Engineer: The target is the S-Ena type endospore appendage from Bacillaceae, possibly a single domain of it: MSKKKHKKHKKHKKHKSDVSTINKNCGNICGNLQLDNQVPKLDIWEIYHEKDATVFVSVYNSPTSTDSIKVQAFRKDGSSLFFNVPPGNTSSGTVDYAELIRVSRVNQGTIEGRFCLDINFQTNKD

The starting binder is a nanobody: QVQLVESGGGLVQPGRSLRLSCAASGYLSDYFRLAWYRQAPGKQRELVASIYRNGSTYYADSVKGRFTISRDNGKNTVYLQMNSLKPEDTAVYYCNVRPPDYWGQGTQVTVSS

Folding the sequences together gives this model.
């Protein structure tokens, strides 16, 4: 999409709330999901370094699917969390210190769906 | 479900080298991150080195340039080559894979004159 250029507005200071994260070229990363007996799970994102990341994850499960999608996020401290997305629905979450996002079937059904991720790397700690 | 067995530890003089091995009972390629940790008496366990599924590596500052992590997926083994050993490297070294976290029992490395 085309960018906009706005600019030019003089404020003499930013509000503190305007600077909440360090921006790093956060684009939409989206893809399709097809899960079945041959592909019962997918790792849709992996971090390949020890830096910290916050990931916003959104998962859509088509009404044609016969199973829920389990979305599981693994964090740097070894903990994990998950949520399920039933057919016909979209669910989203934000995960701090994310290392791996995995989607899988809850049972043995067939899934069609989509995912989108927004990934922000924090640079205030090395 | 996977079992990890470390070997290669021992007593060595400062300046010498050791190579640690960690043999896995399952497929190491199933884990996105493999790592070595160490714990000296009276201290917290610390990350020493890690290697990711894509081959990227990380090293703690205290070992950078002296230690090298590598893996051989065909042998289901991850290695830590430790060169120029110092007394401060004395610790029990643990192999780790994740997710989920699985740990070996550890191997003692003692660097003493």
């Amino acid at each position: 999409m085309s960018k906009k250029k706005h600019k030019k507005h003089k404020k003499h200071k930013k509000h503190k709330s305007d600077v909440s994260t360090i921006n790093k070229n956060c684009g939409n990363i989206c893809g399709n999901l097809q899960l079945d007996n041959q592909v019962p799970k997918l790792d849709i994102w992996e971090i390949y370094h020890e830096k910290d990341a916050t990931v916003f994850v959104s998962v859509y499960n088509s009404p044609t699917s016969t199973d829920s999608i389990k979305v599981q996020a693994f964090r740097k401290d070894g903990s994990s969390l998950f949520f399920n997305v039933p057919p016909g629905n979209t669910s989203s979450g934000t995960v701090d210190y994310a290392e791996l996002i995995r989607v899988s079937r809850v049972n043995q059904g067939t899934i069609e769906g989509r995912f989108c991720l927004d990934i922000n790397f924090q640079t205030n700690k090395d | 479900q996977v079992q990890l067995v470390e070997s290669g530890g021992g007593l060595v003089q400062p300046g010498r080298s050791l190579r640690l091995s960690c043999a896995a009972s399952g497929y190491l390629s199933d884990y996105f991150r493999l790592a070595w940790y160490r714990q000296a008496p009276g201290k917290q366990r610390e990350l020493v080195a890690s290697i990711y599924r894509n081959g990227s590596t990380y090293y703690a500052d205290s070992v950078k340039g002296r230690f090298t992590i590598s893996r051989d997926n065909g042998k289901n083994t991850v290695y830590l080559q430790m060169n120029s050993l110092k007394p401060e490297d004395t610790a029990v070294y643990y192999c780790n894979v994740r997710p989920p976290d699985y740990w070996g029992q550890g191997t003692q490395v003692t660097v003493s004159s």

What does the site look like?

Analyst: It spans strands and loops. The target offers acidic Asp43, Glu46, Glu50 and Glu99, nonpolar surface at Ile47, Tyr48, Phe74 and Leu100, and a loop around Lys76 and Asp77, next to Gly78. All structures and outcomes here are computed rather than measured. Numbering runs sequentially along each chain, without an antibody scheme.

Engineer: The first round mutates the binder's tyrosine 52 to isoleucine, in CDR2. What happens?

Analyst: The variant is expected to be a stronger binder and becomes the baseline. Tyr52 lies against the target's Tyr48 and His49, hydrogen bonding to the His49 backbone and to Glu50. Ile52 only grazes this loop, and the binder's Leu47 and Ser50 lose Glu50. In exchange, binder Phe32 reaches target Leu100, binder Arg33 pairs with target Glu99, and binder Asn54 bonds to the target's Tyr48 backbone. Removing the bulky ring may let its neighbours settle better.

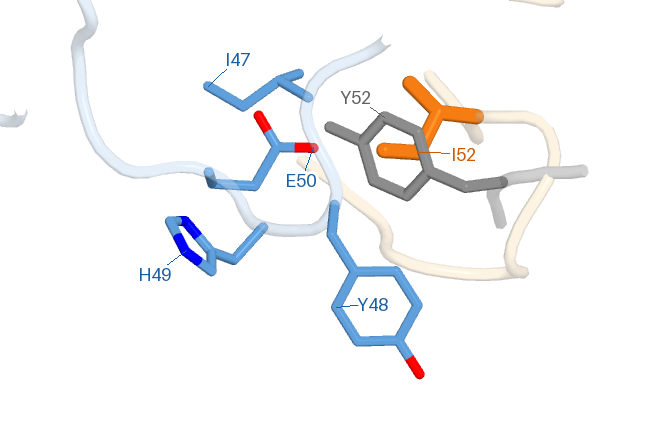
Tyrosine 52 to isoleucine beside target Ile47, Tyr48, His49 and Glu50, with the old side chain gray, the new one orange and target residues blue. Only one of the repeated predictions is pictured each time, with dashes for its possible hydrogen bonds; a bond that most other predictions lack is treated as absent in the text.

Engineer: What about phenylalanine 32 to leucine, in CDR1?

Analyst: That is predicted to be neutral, so Phe32 stays. Its ring rests against the target's Glu46, Ile47, Glu99 and Leu100, while leucine keeps only the glutamates. The smaller side chain covers less nonpolar surface, at no evident cost in this baseline.

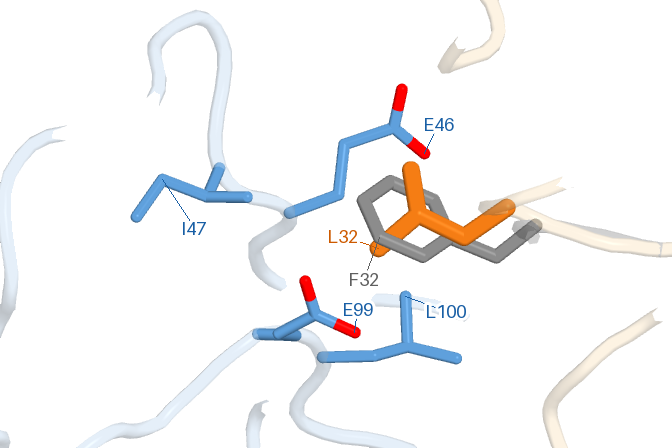
Phenylalanine 32 to leucine, with target Glu46, Ile47, Glu99 and Leu100.

Engineer: And arginine 53 to asparagine, in CDR2?

Analyst: A weaker binder is expected, and the mutation is dropped. Arg53 forms salt bridges with the target's Asp43 and Glu46, despite the nearby positive charge of target Arg102. Short, uncharged asparagine merely brushes Glu46. The binder shifts, picking up target Phe74, Lys76 and Asp77 contacts while its Arg33 loses target Glu50. Arginine probably anchors this acidic patch.

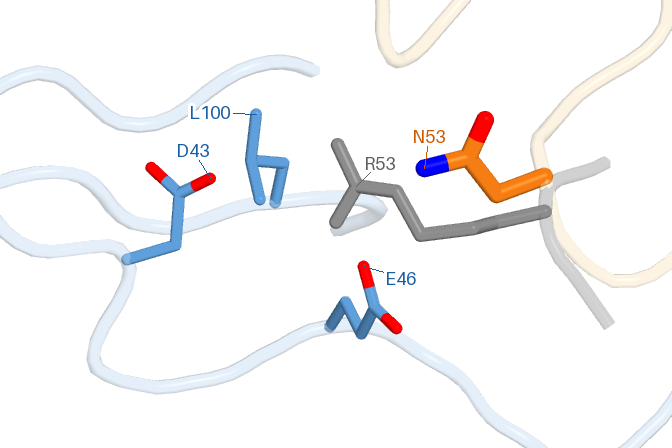
Arginine 53 to asparagine, with target Asp43, Glu46 and Leu100.

Engineer: In CDR3, how does proline 99 to tyrosine fare?

Analyst: It is predicted to be strongly deleterious, and Pro99 remains. Proline nestles against the target's Phe74 and Leu100. The tyrosine variant cannot be placed reliably, so its contacts are unknown. A large ring may not fit there, or the loop may need proline's rigidity.

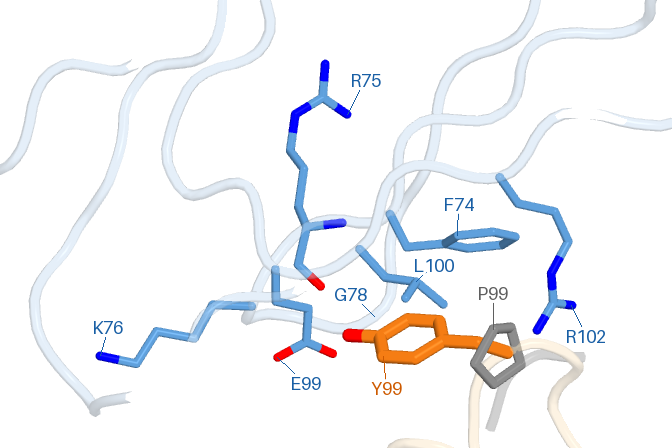
Proline 99 to tyrosine, laid onto the earlier design's pose, near target Phe74, Lys76, Glu99 and Leu100.

Engineer: What does serine 56 to aspartate do in CDR2?

Analyst: The prediction is neutral, leaving the baseline unchanged. Ser56 skims the target's Tyr48, and aspartate skims His49 and Glu50 in a shifted pose. The binder's Arg33 loses its salt bridges, while its Leu47, Asn54 and Tyr58 find new contacts at target Asp77, Ile47 and Lys76, respectively. Those changes may offset each other.

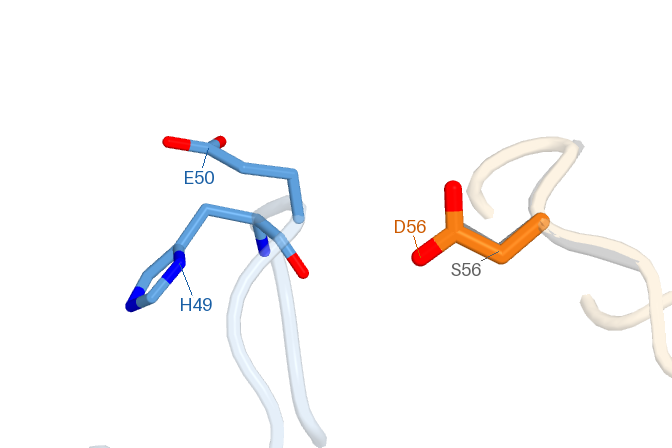
Serine 56 to aspartate near target His49 and Glu50, with the old binder laid onto the new pose.

Engineer: Next is aspartate 101 to methionine, in CDR3.

Analyst: This mutation is predicted to be beneficial and joins Ile52 in the baseline. Aspartate hardly reaches the target's Gly78, whereas methionine lies against it. Glycine leaves its backbone exposed, which plausibly suits a flexible nonpolar side chain better than a charged one. The gain comes even though binder Arg98 loses its salt bridge to target Glu99.

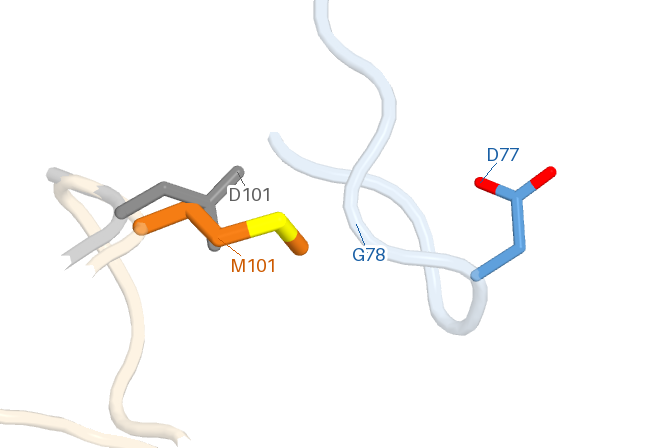
Aspartate 101 to methionine, with target Asp77 and Gly78.

Engineer: With Met101 in place, what comes of phenylalanine 32 to leucine?

Analyst: Now it is expected to give a weaker binder, so Phe32 is kept. Leucine again holds the target's Glu46 and Glu99 but loses Ile47. Binder Arg98 trades target Gly78 for Glu99, and binder Ile52 and Tyr58 gain contact with target His49 and Glu50. Ile47 was also lost when this mutation was neutral, so the cost seems to depend on the surrounding design.

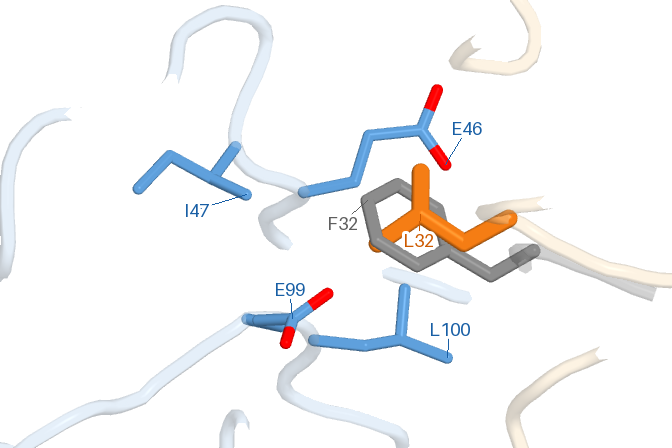
Phenylalanine 32 to leucine, alongside target Glu46, Ile47, Glu99 and Leu100.

Engineer: How about arginine 98 to proline, in CDR3?

Analyst: A much weaker binder is expected, and Arg98 stays. Arginine hydrogen bonds to the backbone of target Lys76 and lies along Gly78. With proline, no dependable pose emerges. Proline cannot donate a hydrogen bond, and placing it directly before the binder's Pro99 may distort the loop.

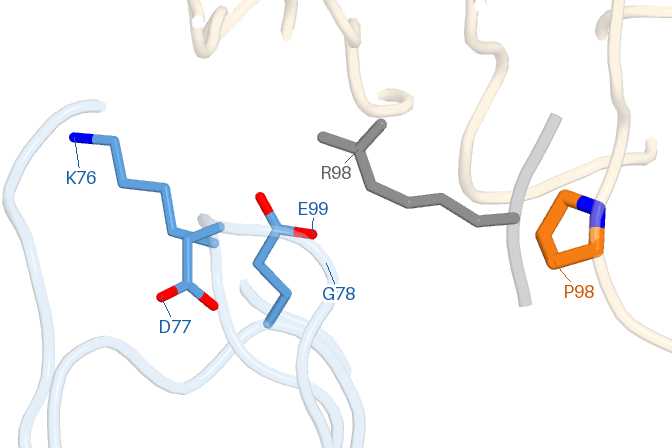
Arginine 98 to proline, with target Lys76, Asp77, Gly78 and Glu99.

Engineer: Does serine 56 to arginine change anything?

Analyst: It is predicted to be neutral and is not carried forward. Where serine just grazes the target's Tyr48, arginine bonds to that residue's backbone and leans on His49 and Glu50. Binder Arg53 also sits closer against target Glu46. These added contacts bring no predicted gain, perhaps because ordering a long side chain has its own cost.

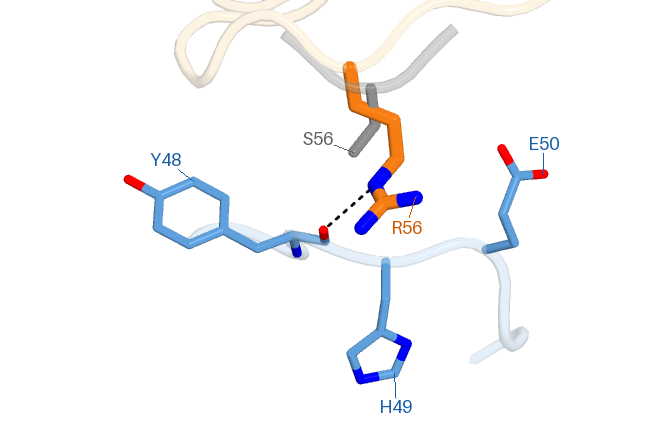
Serine 56 to arginine, with target Tyr48, His49 and Glu50.

Engineer: And arginine 33 to serine, in CDR1?

Analyst: That mutation is predicted to be deleterious, so the baseline holds. Arg33 makes a salt bridge with the target's Glu99, which serine scarcely reaches. Binder Arg98 takes over the pairing, but apparently cannot make up for the missing long, positive side chain.

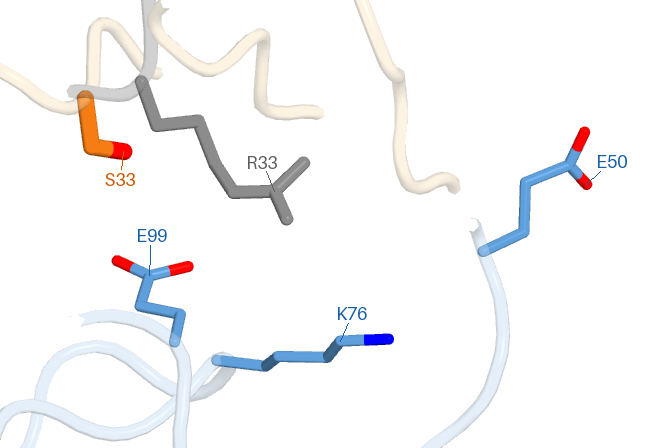
Arginine 33 to serine, with target Glu50, Lys76 and Glu99.

Engineer: What happens with arginine 53 to lysine?

Analyst: The variant is expected to be a weaker binder and is set aside. Lysine keeps the salt bridge to target Glu46 but loses Asp43, while binder Arg98 pairs with target Glu99. Taken with asparagine, this suggests that charge alone is insufficient: arginine's broad guanidinium group can span both acids.

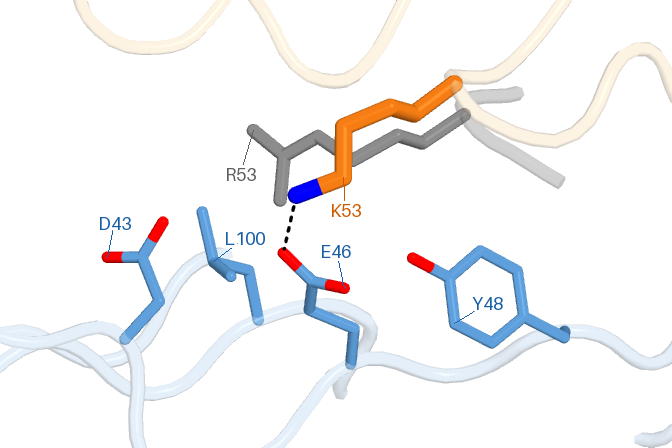
Arginine 53 to lysine, with target Asp43, Glu46, Tyr48 and Leu100.

Engineer: And serine 56 to lysine?

Analyst: Neutral is the prediction, and Ser56 remains. Serine is in faint contact with the target's Tyr48, and lysine with Tyr48 and Glu50, forming no salt bridge. Since aspartate and arginine are also neutral, this position seems indifferent to charge in these baselines.

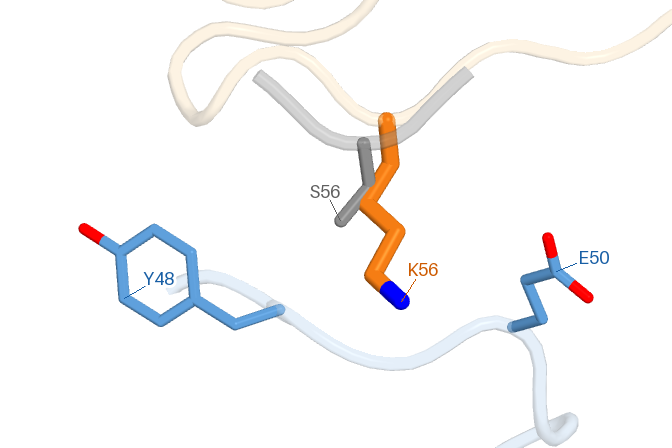
Serine 56 to lysine, with target Tyr48 and Glu50.

Engineer: What is the effect of phenylalanine 32 to tyrosine?

Analyst: It is predicted to be strongly deleterious and is discarded. Tyrosine keeps target Glu46 and Glu99, but replaces nonpolar contact with Ile47 by a hydrogen bond to its backbone. Binder Arg98 again pairs with target Glu99. The hydroxyl may be awkward to bury here, though the contacts don't explain so large a drop.

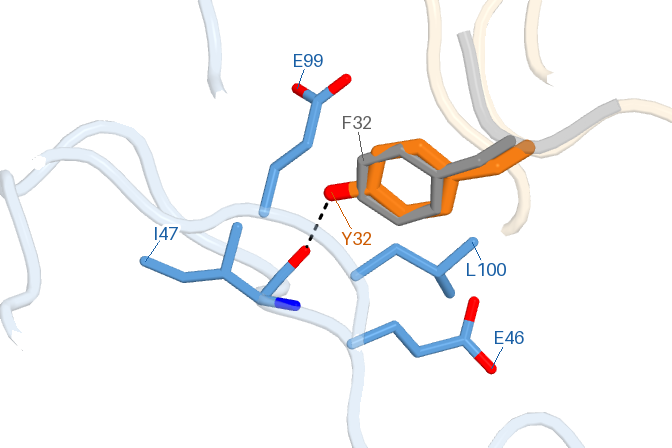
Phenylalanine 32 to tyrosine, with target Glu46, Ile47, Glu99 and Leu100.

Engineer: How does proline 99 to alanine turn out?

Analyst: This one is expected to be a far weaker binder, so proline stays. Alanine still meets the target's Phe74 but loses Leu100, while binder Tyr58 gains target Glu50. With both a smaller and a larger replacement faring badly, proline's particular shape and backbone restraint probably matter.

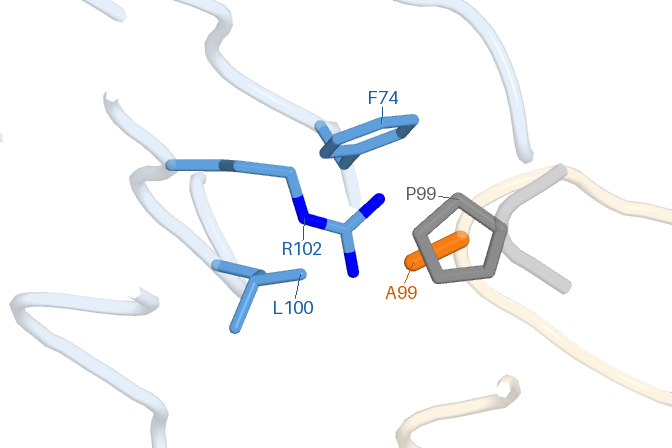
Proline 99 to alanine, with target Phe74, Leu100 and Arg102.

Engineer: What about isoleucine 52 to threonine?

Analyst: The mutation is predicted to be beneficial, and Thr52 enters the baseline. Isoleucine only brushes the target's Ile47, and threonine only brushes Glu50. The new bonds come from its neighbours: binder Asn54 hydrogen bonds to target Glu46 and the Ile47 backbone, and binder Ser56 to target Glu50. As with the removal of tyrosine, less bulk may let CDR2 sit closer.

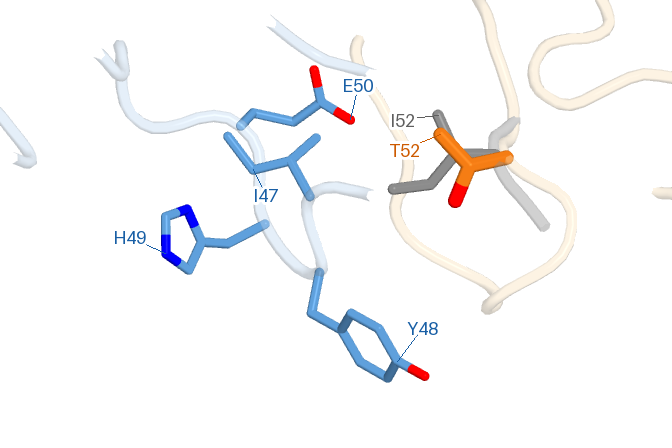
Isoleucine 52 to threonine, with target Ile47, Tyr48, His49 and Glu50.

Engineer: On the Thr52 baseline, what does phenylalanine 32 to leucine do?

Analyst: Here a much weaker binder is expected, and Phe32 is retained. Leucine keeps target Glu46 and Glu99 and adds Tyr48, but loses Ile47 and Leu100. The binder's Asn54 and Ser56 lose their newly gained hydrogen bonds, and fresh contacts from its Ser50, Thr52 and Arg98 apparently do not compensate. The same mutation has gone from neutral to deleterious to strongly deleterious, suggesting that the fit increasingly depends on the ring.

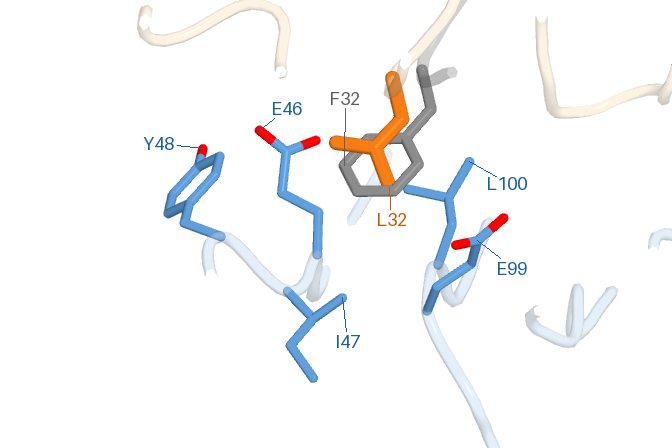
Phenylalanine 32 to leucine, with target Glu46, Ile47, Tyr48, Glu99 and Leu100.

Engineer: Which design is best overall?

Analyst: The one carrying tyrosine 52 to threonine and aspartate 101 to methionine. It is expected to be a far stronger binder than the start, with a confidently predicted interface: QVQLVESGGGLVQPGRSLRLSCAASGYLSDYFRLAWYRQAPGKQRELVASITRNGSTYYADSVKGRFTISRDNGKNTVYLQMNSLKPEDTAVYYCNVRPPMYWGQGTQVTVSS

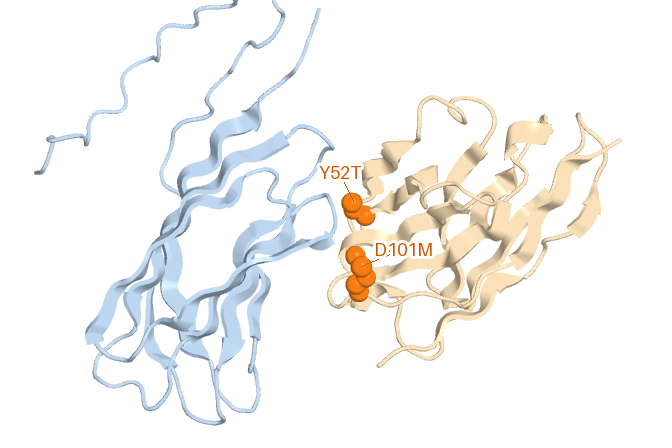
The whole final complex, with the target pale blue, the binder pale orange and side chains that differ from the start as orange spheres.

Engineer: So what does this target want from a binder?

Analyst: The predictions favor arginines facing its acids: binder Arg53 across target Asp43 and Glu46, and binder Arg33 between target Glu50 and Glu99. They favor closely fitted nonpolar side chains, with binder Phe32 over target Ile47 and Leu100, and binder Pro99 against target Phe74 and Leu100. Along the target's Lys76 to Gly78 stretch, they favor Arg98 bonding to the backbone and nonpolar Met101 beside it. Binder position 52 does best with small, polar threonine, which seems to leave Asn54 and Ser56 room to hydrogen bond.

They disfavor bulk at binder position 52, leucine or tyrosine at 32, shorter replacements for the arginines at 33 and 53, proline at 98, and alanine or tyrosine at 99. Adding charge at 56 brings no predicted benefit, and an extra contact helps little if it disturbs the surrounding fit.